# Mutations in a minibinder against an FrmR-family regulator

The target was a DNA-binding transcriptional regulator of the FrmR family from Euzebya, or possibly one domain of it.

Target sequence: MNTDRIPTEARADAIKRLRRAAGQLQAVARVLEEGGGDCVAVLRQLAAGKAAAERAGLKLLSAGLVECLTEAREDDLSTEEFEKLFMTLA

Starting binder sequence: SLEEFEELTREVEEFLKTDYKDPDEKIAAALYLLKKLFDNVDELRDLIDETDDPEKKKKYKEFYELFKKFVIRLYKILHKEVREKAAQ

The predicted pose of the binder on its target:
């Protein structure tokens, strides 16, 4: 329900970003499973996957902001909830 | 560019100093600036990671922290204005 209110293009873009982040994390898991990987390289790839997921979250938050703030709604994010989410993702 | 970040800073500061008579104008201005700030925060993350020059990297980090504060402040203003309008 709530994610259906995000514009279709923004939602599609976020899905693509999330799938890319998931692929990065799956690659890390595969390296660890196969063994012989360089630990620093693995941790850098993990950090890249984490960052990609955070960027997708910021896009969703930005897109949801427009929808939530064009009309006052009872389920709108409080300023405290927004600040917490934004500082977590940014 | 650093020039674009300086300009956005001035635009936000001017918005904060402006006494809007029409709530719809204030809401539109806040929303416009908030969208720009989100895009610039995203760009600044990339610039911080990609830039090797310590002086430029330091400036990008300063804008990044400033723009994050602007996002939160403008959201609070926008949230309040939209709810006050709806209460009319």
């Amino acid at each position: 329900m709530n994610t259906d209110r995000i514009p279709t293009e923004a939602r599609a873009d976020a899905i693509k970003r999330l799938r890319r982040a998931a692929g990065q994390l799956q690659a890390v898991a595969r390296v660890l499973e196969e063994g012989g990987g360089d630990c620093v390289a693995v941790l850098r790839q993990l950090a890249a996957g984490k960052a990609a997921a955070e960027r997708a979250g910021l896009k969703l938050l930005s897109a949801g902001l427009v929808e939530c703030l064009t009309e006052a709604r009872e389920d709108d994010l409080s300023t405290e909830e927004f600040e917490k989410l934004f500082m977590t993702l940014a | 560019s650093l020039e674009e970040f300086e300009e956005l800073t001035r635009e936000v500061e001017e918005f904060l100093k402006t006494d809007y008579k029409d709530p719809d104008e204030k809401i539109a201005a806040a929303l416009y600036l908030l969208k720009k700030l989100f895009d610039n925060v995203d760009e600044l993350r990339d610039l911080i990671d990609e830039t090797d020059d310590p002086e430029k990297k330091k400036k990008y980090k300063e804008f990044y922290e400033l723009f994050k504060k602007f996002v939160i402040r403008l959201y609070k203003i926008l949230h309040k204005e939209v709810r006050e309008k709806a209460a009319q």

Every structure and effect on binding described here came from computation, not experiment.

## K35M

Binder K35, on helix 2, had no consistent contact with the target. The methionine candidate was a comparable predicted binder, so the parent sequence stood. M35 lay against target S62 and V66, apparently to little benefit.

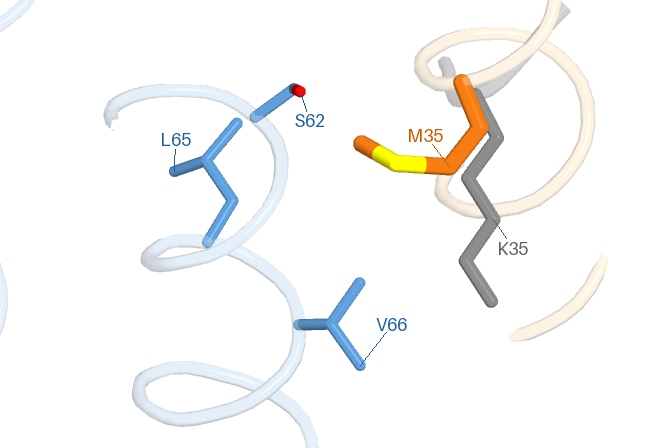
K35M beside target S62, L65 and V66, with the old side chain gray, the new one orange and target residues blue. Each close-up shows one of several predicted models, with close polar atoms joined by dashes; the text counts only contacts that most of the models share.

## V71T

On binder helix 3, V71 rested against target F82 and F86. The mutation left predicted binding essentially unchanged and was not kept. Threonine met both rings, probably because it shares valine's branched shape.

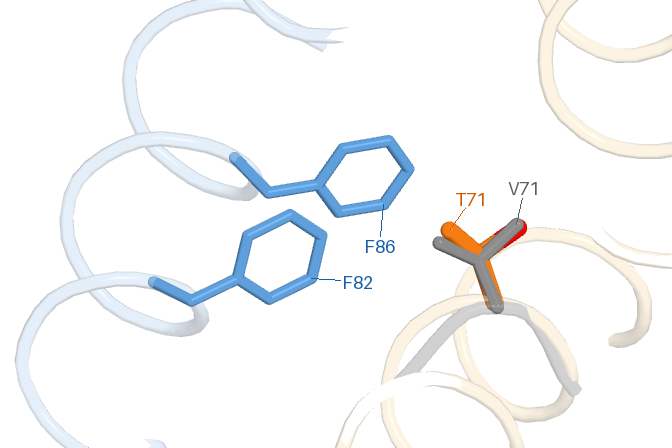
V71T beside target F82 and F86.

## K35G and K68V

Binder K35 lacked a regular partner, while K68 on helix 3 touched target F86 and A90. This candidate was a poorer predicted binder and was dropped. V68 met target F86 and M87, and G35 remained unengaged. Glycine may have loosened the helix, or valine fitted less well, but the effects were not separated.

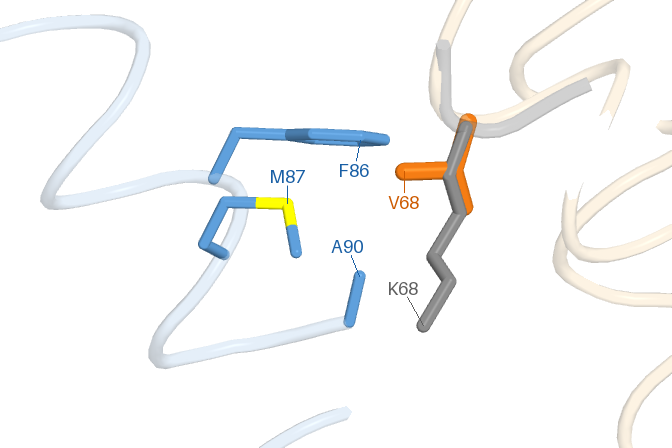
K68V with target F86, M87 and A90.

## L34V

L34, on binder helix 2, made no lasting target contact. Valine gave an equivalent predicted binder and was not adopted. It reached target L65, but gains may have been offset by losses, including binder H79's hydrogen bond to the target L77 backbone.

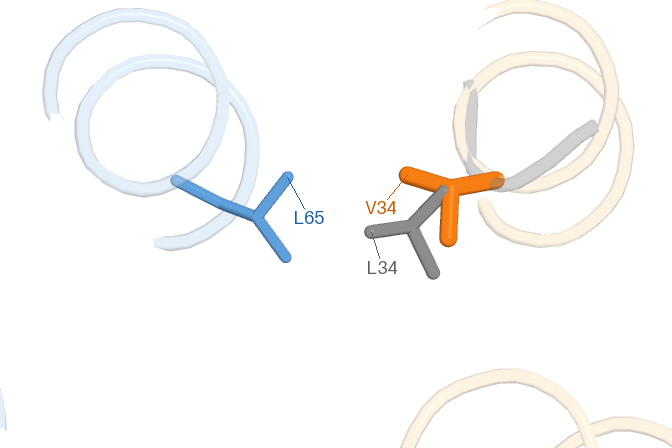
L34V near target L65.

## R45K

Binder R45, on helix 2, formed a salt bridge with target E54, lay against R55 and hydrogen-bonded to the L89 backbone. The candidate was neither a better nor a poorer predicted binder, and arginine stayed. Lysine only grazed the target, suggesting that those interactions were dispensable here.

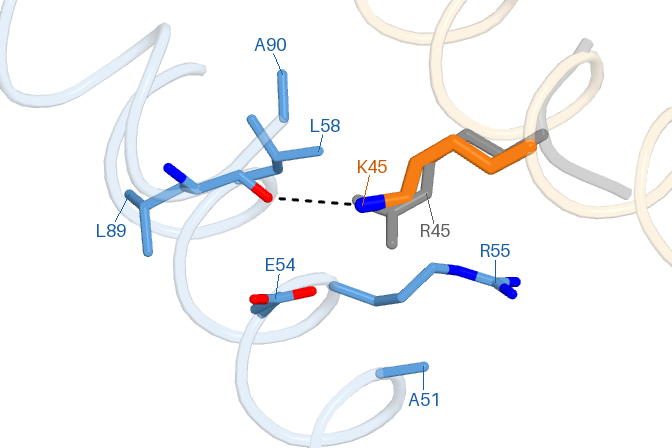
R45K among target E54, R55, L58, L89 and A90.

## D42I

D42, on binder helix 2, formed salt bridges with target R55 and K59. The isoleucine candidate was a better predicted binder and became the parent sequence. I42 nestled against target R55, L58 and K59, while binder F38 gained contact with target L58, and binder V41 with target F86. Arginine and lysine have long hydrocarbon stems, and covering these along with a leucine probably outweighed the lost charge pairs.

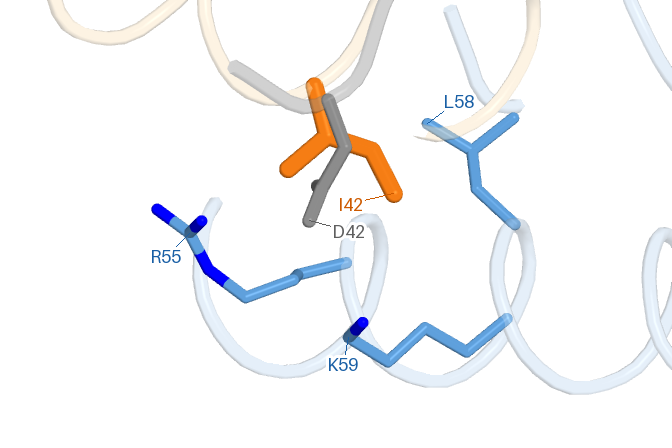
D42I with target R55, L58 and K59.

## K35D and Y64E

Binder K35 now brushed target S62 and V66, and Y64, on helix 3, brushed target A90. The result was a much poorer predicted binder and was discarded. D35 scarcely reached target S62, E64 had no stable partner, and the recent gains at binder F38 and V41 vanished. The added negative charges may have unsettled the interface, though neither could be blamed alone.

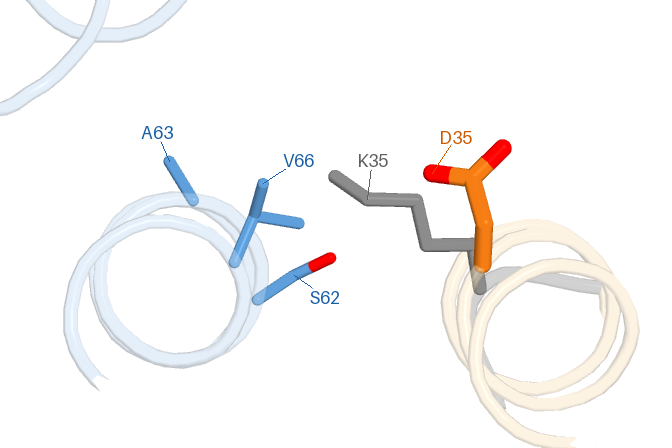
K35D near target S62, A63 and V66.

## F38E and D46P

On binder helix 2, F38 sat among target L58, L61, S62, L65, F82 and F86, while D46 paired with target R55. This candidate was a far poorer predicted binder and went no further. E38 retained only target S62, now with a hydrogen bond, and P46 lost the salt bridge. A charge in a hydrophobic pocket and a proline within a helix were both plausible causes.

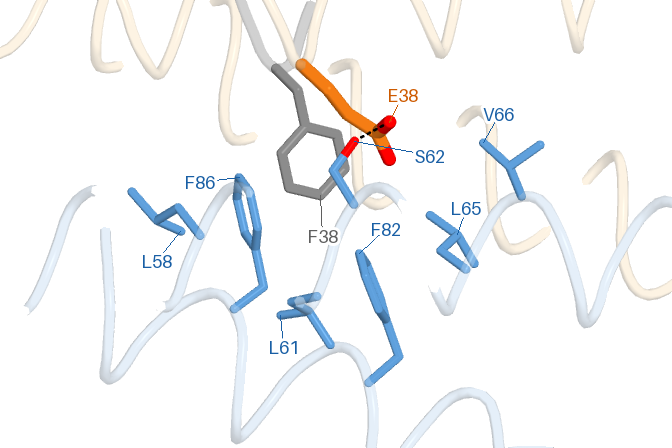
F38E amid target L58, L61, S62, L65, F82 and F86.

## K35Q

Binder K35 lightly touched target S62 and V66. Glutamine produced a similar predicted binder, leaving the parent sequence in place. Q35 leaned on target V66, but as with methionine, closer contact here seemed to add little.

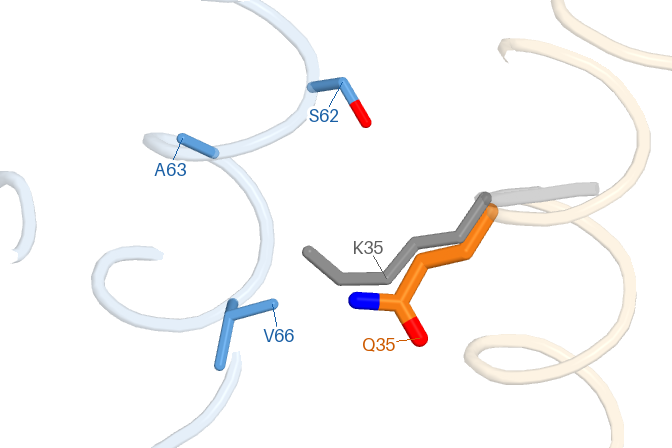
K35Q near target S62, A63 and V66.

## R83Y

R83, late in binder helix 3, touched target A72, hydrogen-bonded to the R73 backbone and formed a salt bridge with D76. Tyrosine made a poorer predicted binder and was set aside. It still met target A72 and hydrogen-bonded to D76, which probably did not repay the lost charge pair and backbone bond.

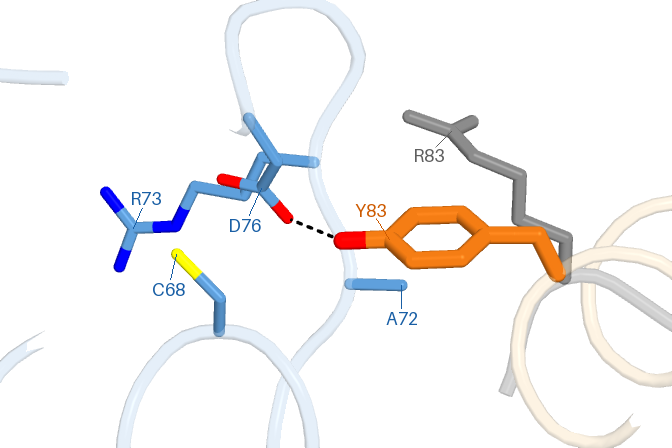
R83Y with target A72, R73 and D76.

## L78G

In the parent sequence, L78 on binder helix 3 lay against target C68. The glycine candidate was a better predicted binder, and the mutation was carried forward with D42I. G78 merely skimmed target L69, while binder L31 gained contact with target V66, and binder K68 with target A90. Removing bulk may have let the helices settle differently, although the contacts offered no clear explanation.

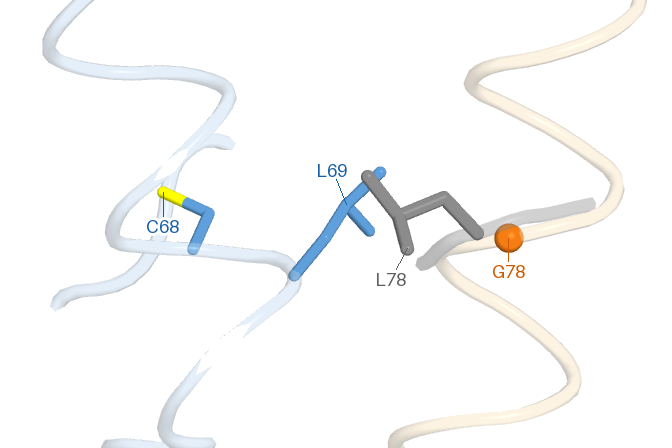
L78G beside target C68 and L69.

## Y64H

Binder Y64 made only glancing contact with target A90. Predicted binding held about level with histidine, which was not retained. H64 touched the same residue just as lightly, consistent with a peripheral position.

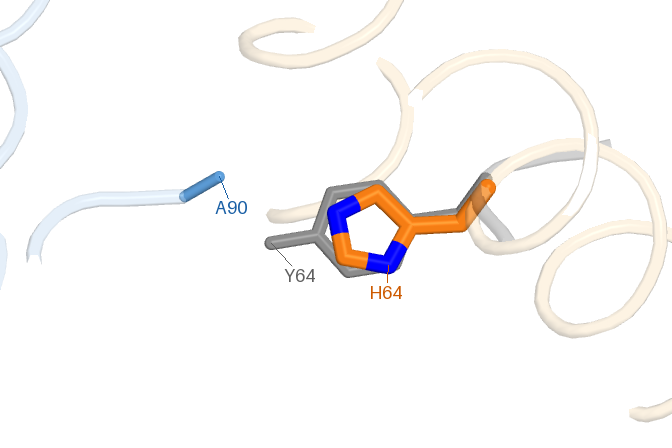
Y64H near target A90.

## R45A and G78P

Binder R45 engaged target E54 and the L89 backbone, while G78 hardly reached target L69. Together the mutations gave a poorer predicted binder, and neither was kept. A45 lost arginine's interactions but made a backbone hydrogen bond with target R55, and P78 pressed on target L69. Since lysine had been tolerated at position 45, helix strain from proline was a reasonable suspect, though alanine's short reach could also have mattered.

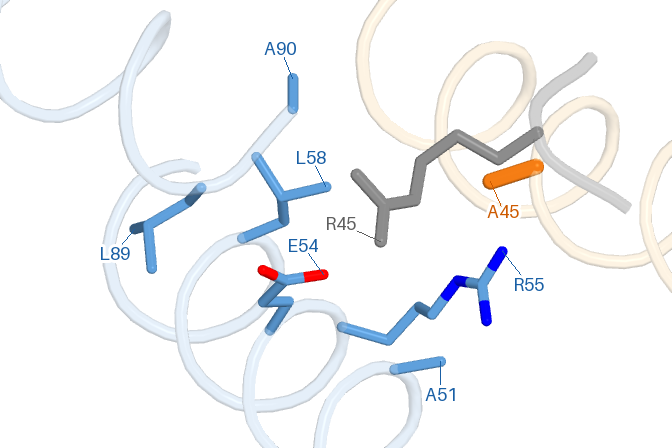
R45A among target E54, R55, L58, L89 and A90.

## V41P

V41, within binder helix 2, rested on target F86. The proline candidate was a poorer predicted binder, so valine remained. P41 only grazed target F86 and A90, and binder R45 exchanged its backbone partner from target L89 to A90. Proline cannot donate a helical hydrogen bond and probably distorted this stretch.

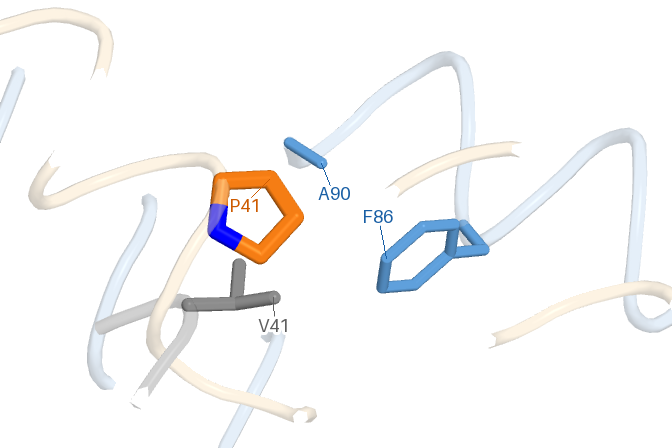
V41P beside target F86 and A90.

## L34V and F38Y

Binder L34 by now contacted target L65, and F38 occupied its hydrophobic pocket. The pair yielded a comparable predicted binder and was not adopted. V34 still met target L65, while Y38 kept most of the ring's contacts and hydrogen-bonded to the backbone of target L58 and S62. The pocket apparently accepted another aromatic ring, with no evident reward for the hydroxyl.

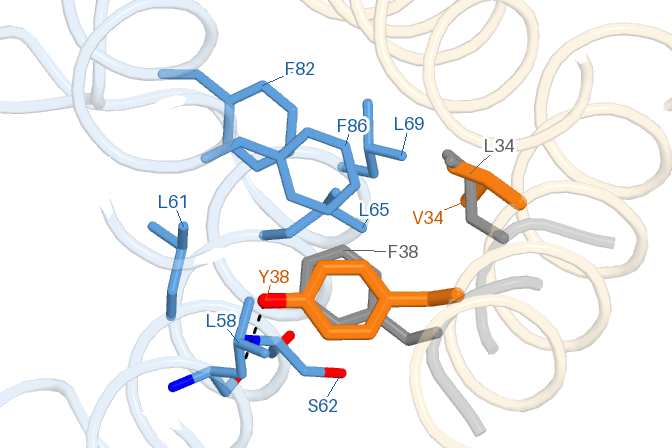
F38Y and L34V with target L58, S62, L65, F82 and F86.

## K59R

The binder's own K59, on helix 3, had no persistent target contact. Arginine made no appreciable difference to predicted binding, and the parent sequence stood. It too found no partner, presumably lying too far from the interface.

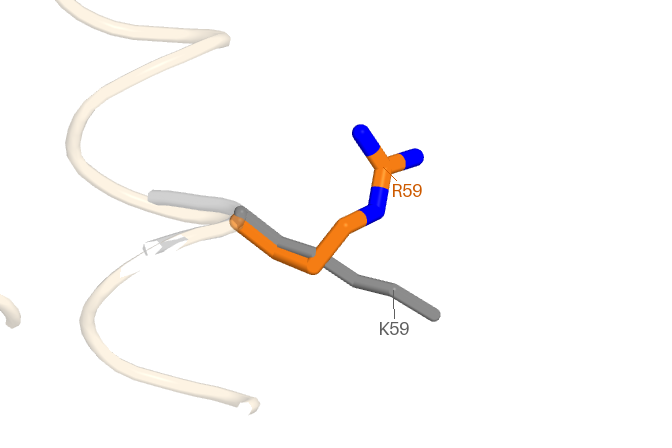
Binder mutation K59R, with no target residue near enough to be drawn.

## L31I and L34A

On binder helix 2, L31 touched target V66 and L69, and L34 touched target L65. This candidate was a better predicted binder, and both mutations were kept. The new residues held the same partners, while binder I42 gained contact with target K59, and binder Y75 packed against target L77. Reshaped nonpolar side chains may have allowed a closer fit, but neither mutation was tested alone.

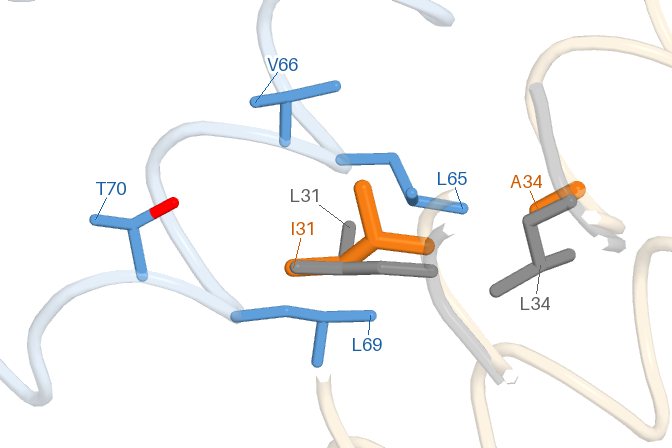
L31I and L34A beside target L65, V66, L69 and T70.

## The design with L31I, L34A, D42I and L78G

The best design overall combined these mutations and was a far better predicted binder than the starting sequence.

Final sequence: SLEEFEELTREVEEFLKTDYKDPDEKIAAAIYLAKKLFDNVIELRDLIDETDDPEKKKKYKEFYELFKKFVIRLYKIGHKEVREKAAQ

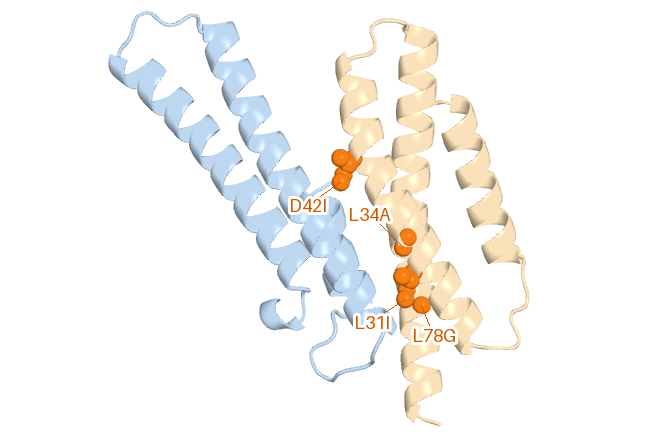
The whole final complex, with the target pale blue, the binder pale orange and side chains that differ from the start as orange spheres.

## What the target wants from a binder

The predictions favored a hydrophobic face built from binder helices 2 and 3. Position 38 suited an aromatic ring among target L58, L61, F82 and F86, with binder V41, V71 and I72 also covering target F86. Binder Y75, never varied, lay across target L65, L69 and F82. At binder position 42, isoleucine was preferred to aspartate despite the basic target residues nearby. More bulk was not always helpful: glycine was favored over leucine at binder position 78, as was the combination of I31 and A34 over a pair of leucines.

At the rim, the predictions favored arginine over tyrosine at binder position 83, facing target D76, while binder positions 35, 45 and 64 tolerated some substitutions without benefit. They disfavored proline at binder position 41. Other helical prolines, acidic residues at binder positions 35, 38 and 64, and K35G with K68V also appeared best avoided, although that evidence came only from paired mutations.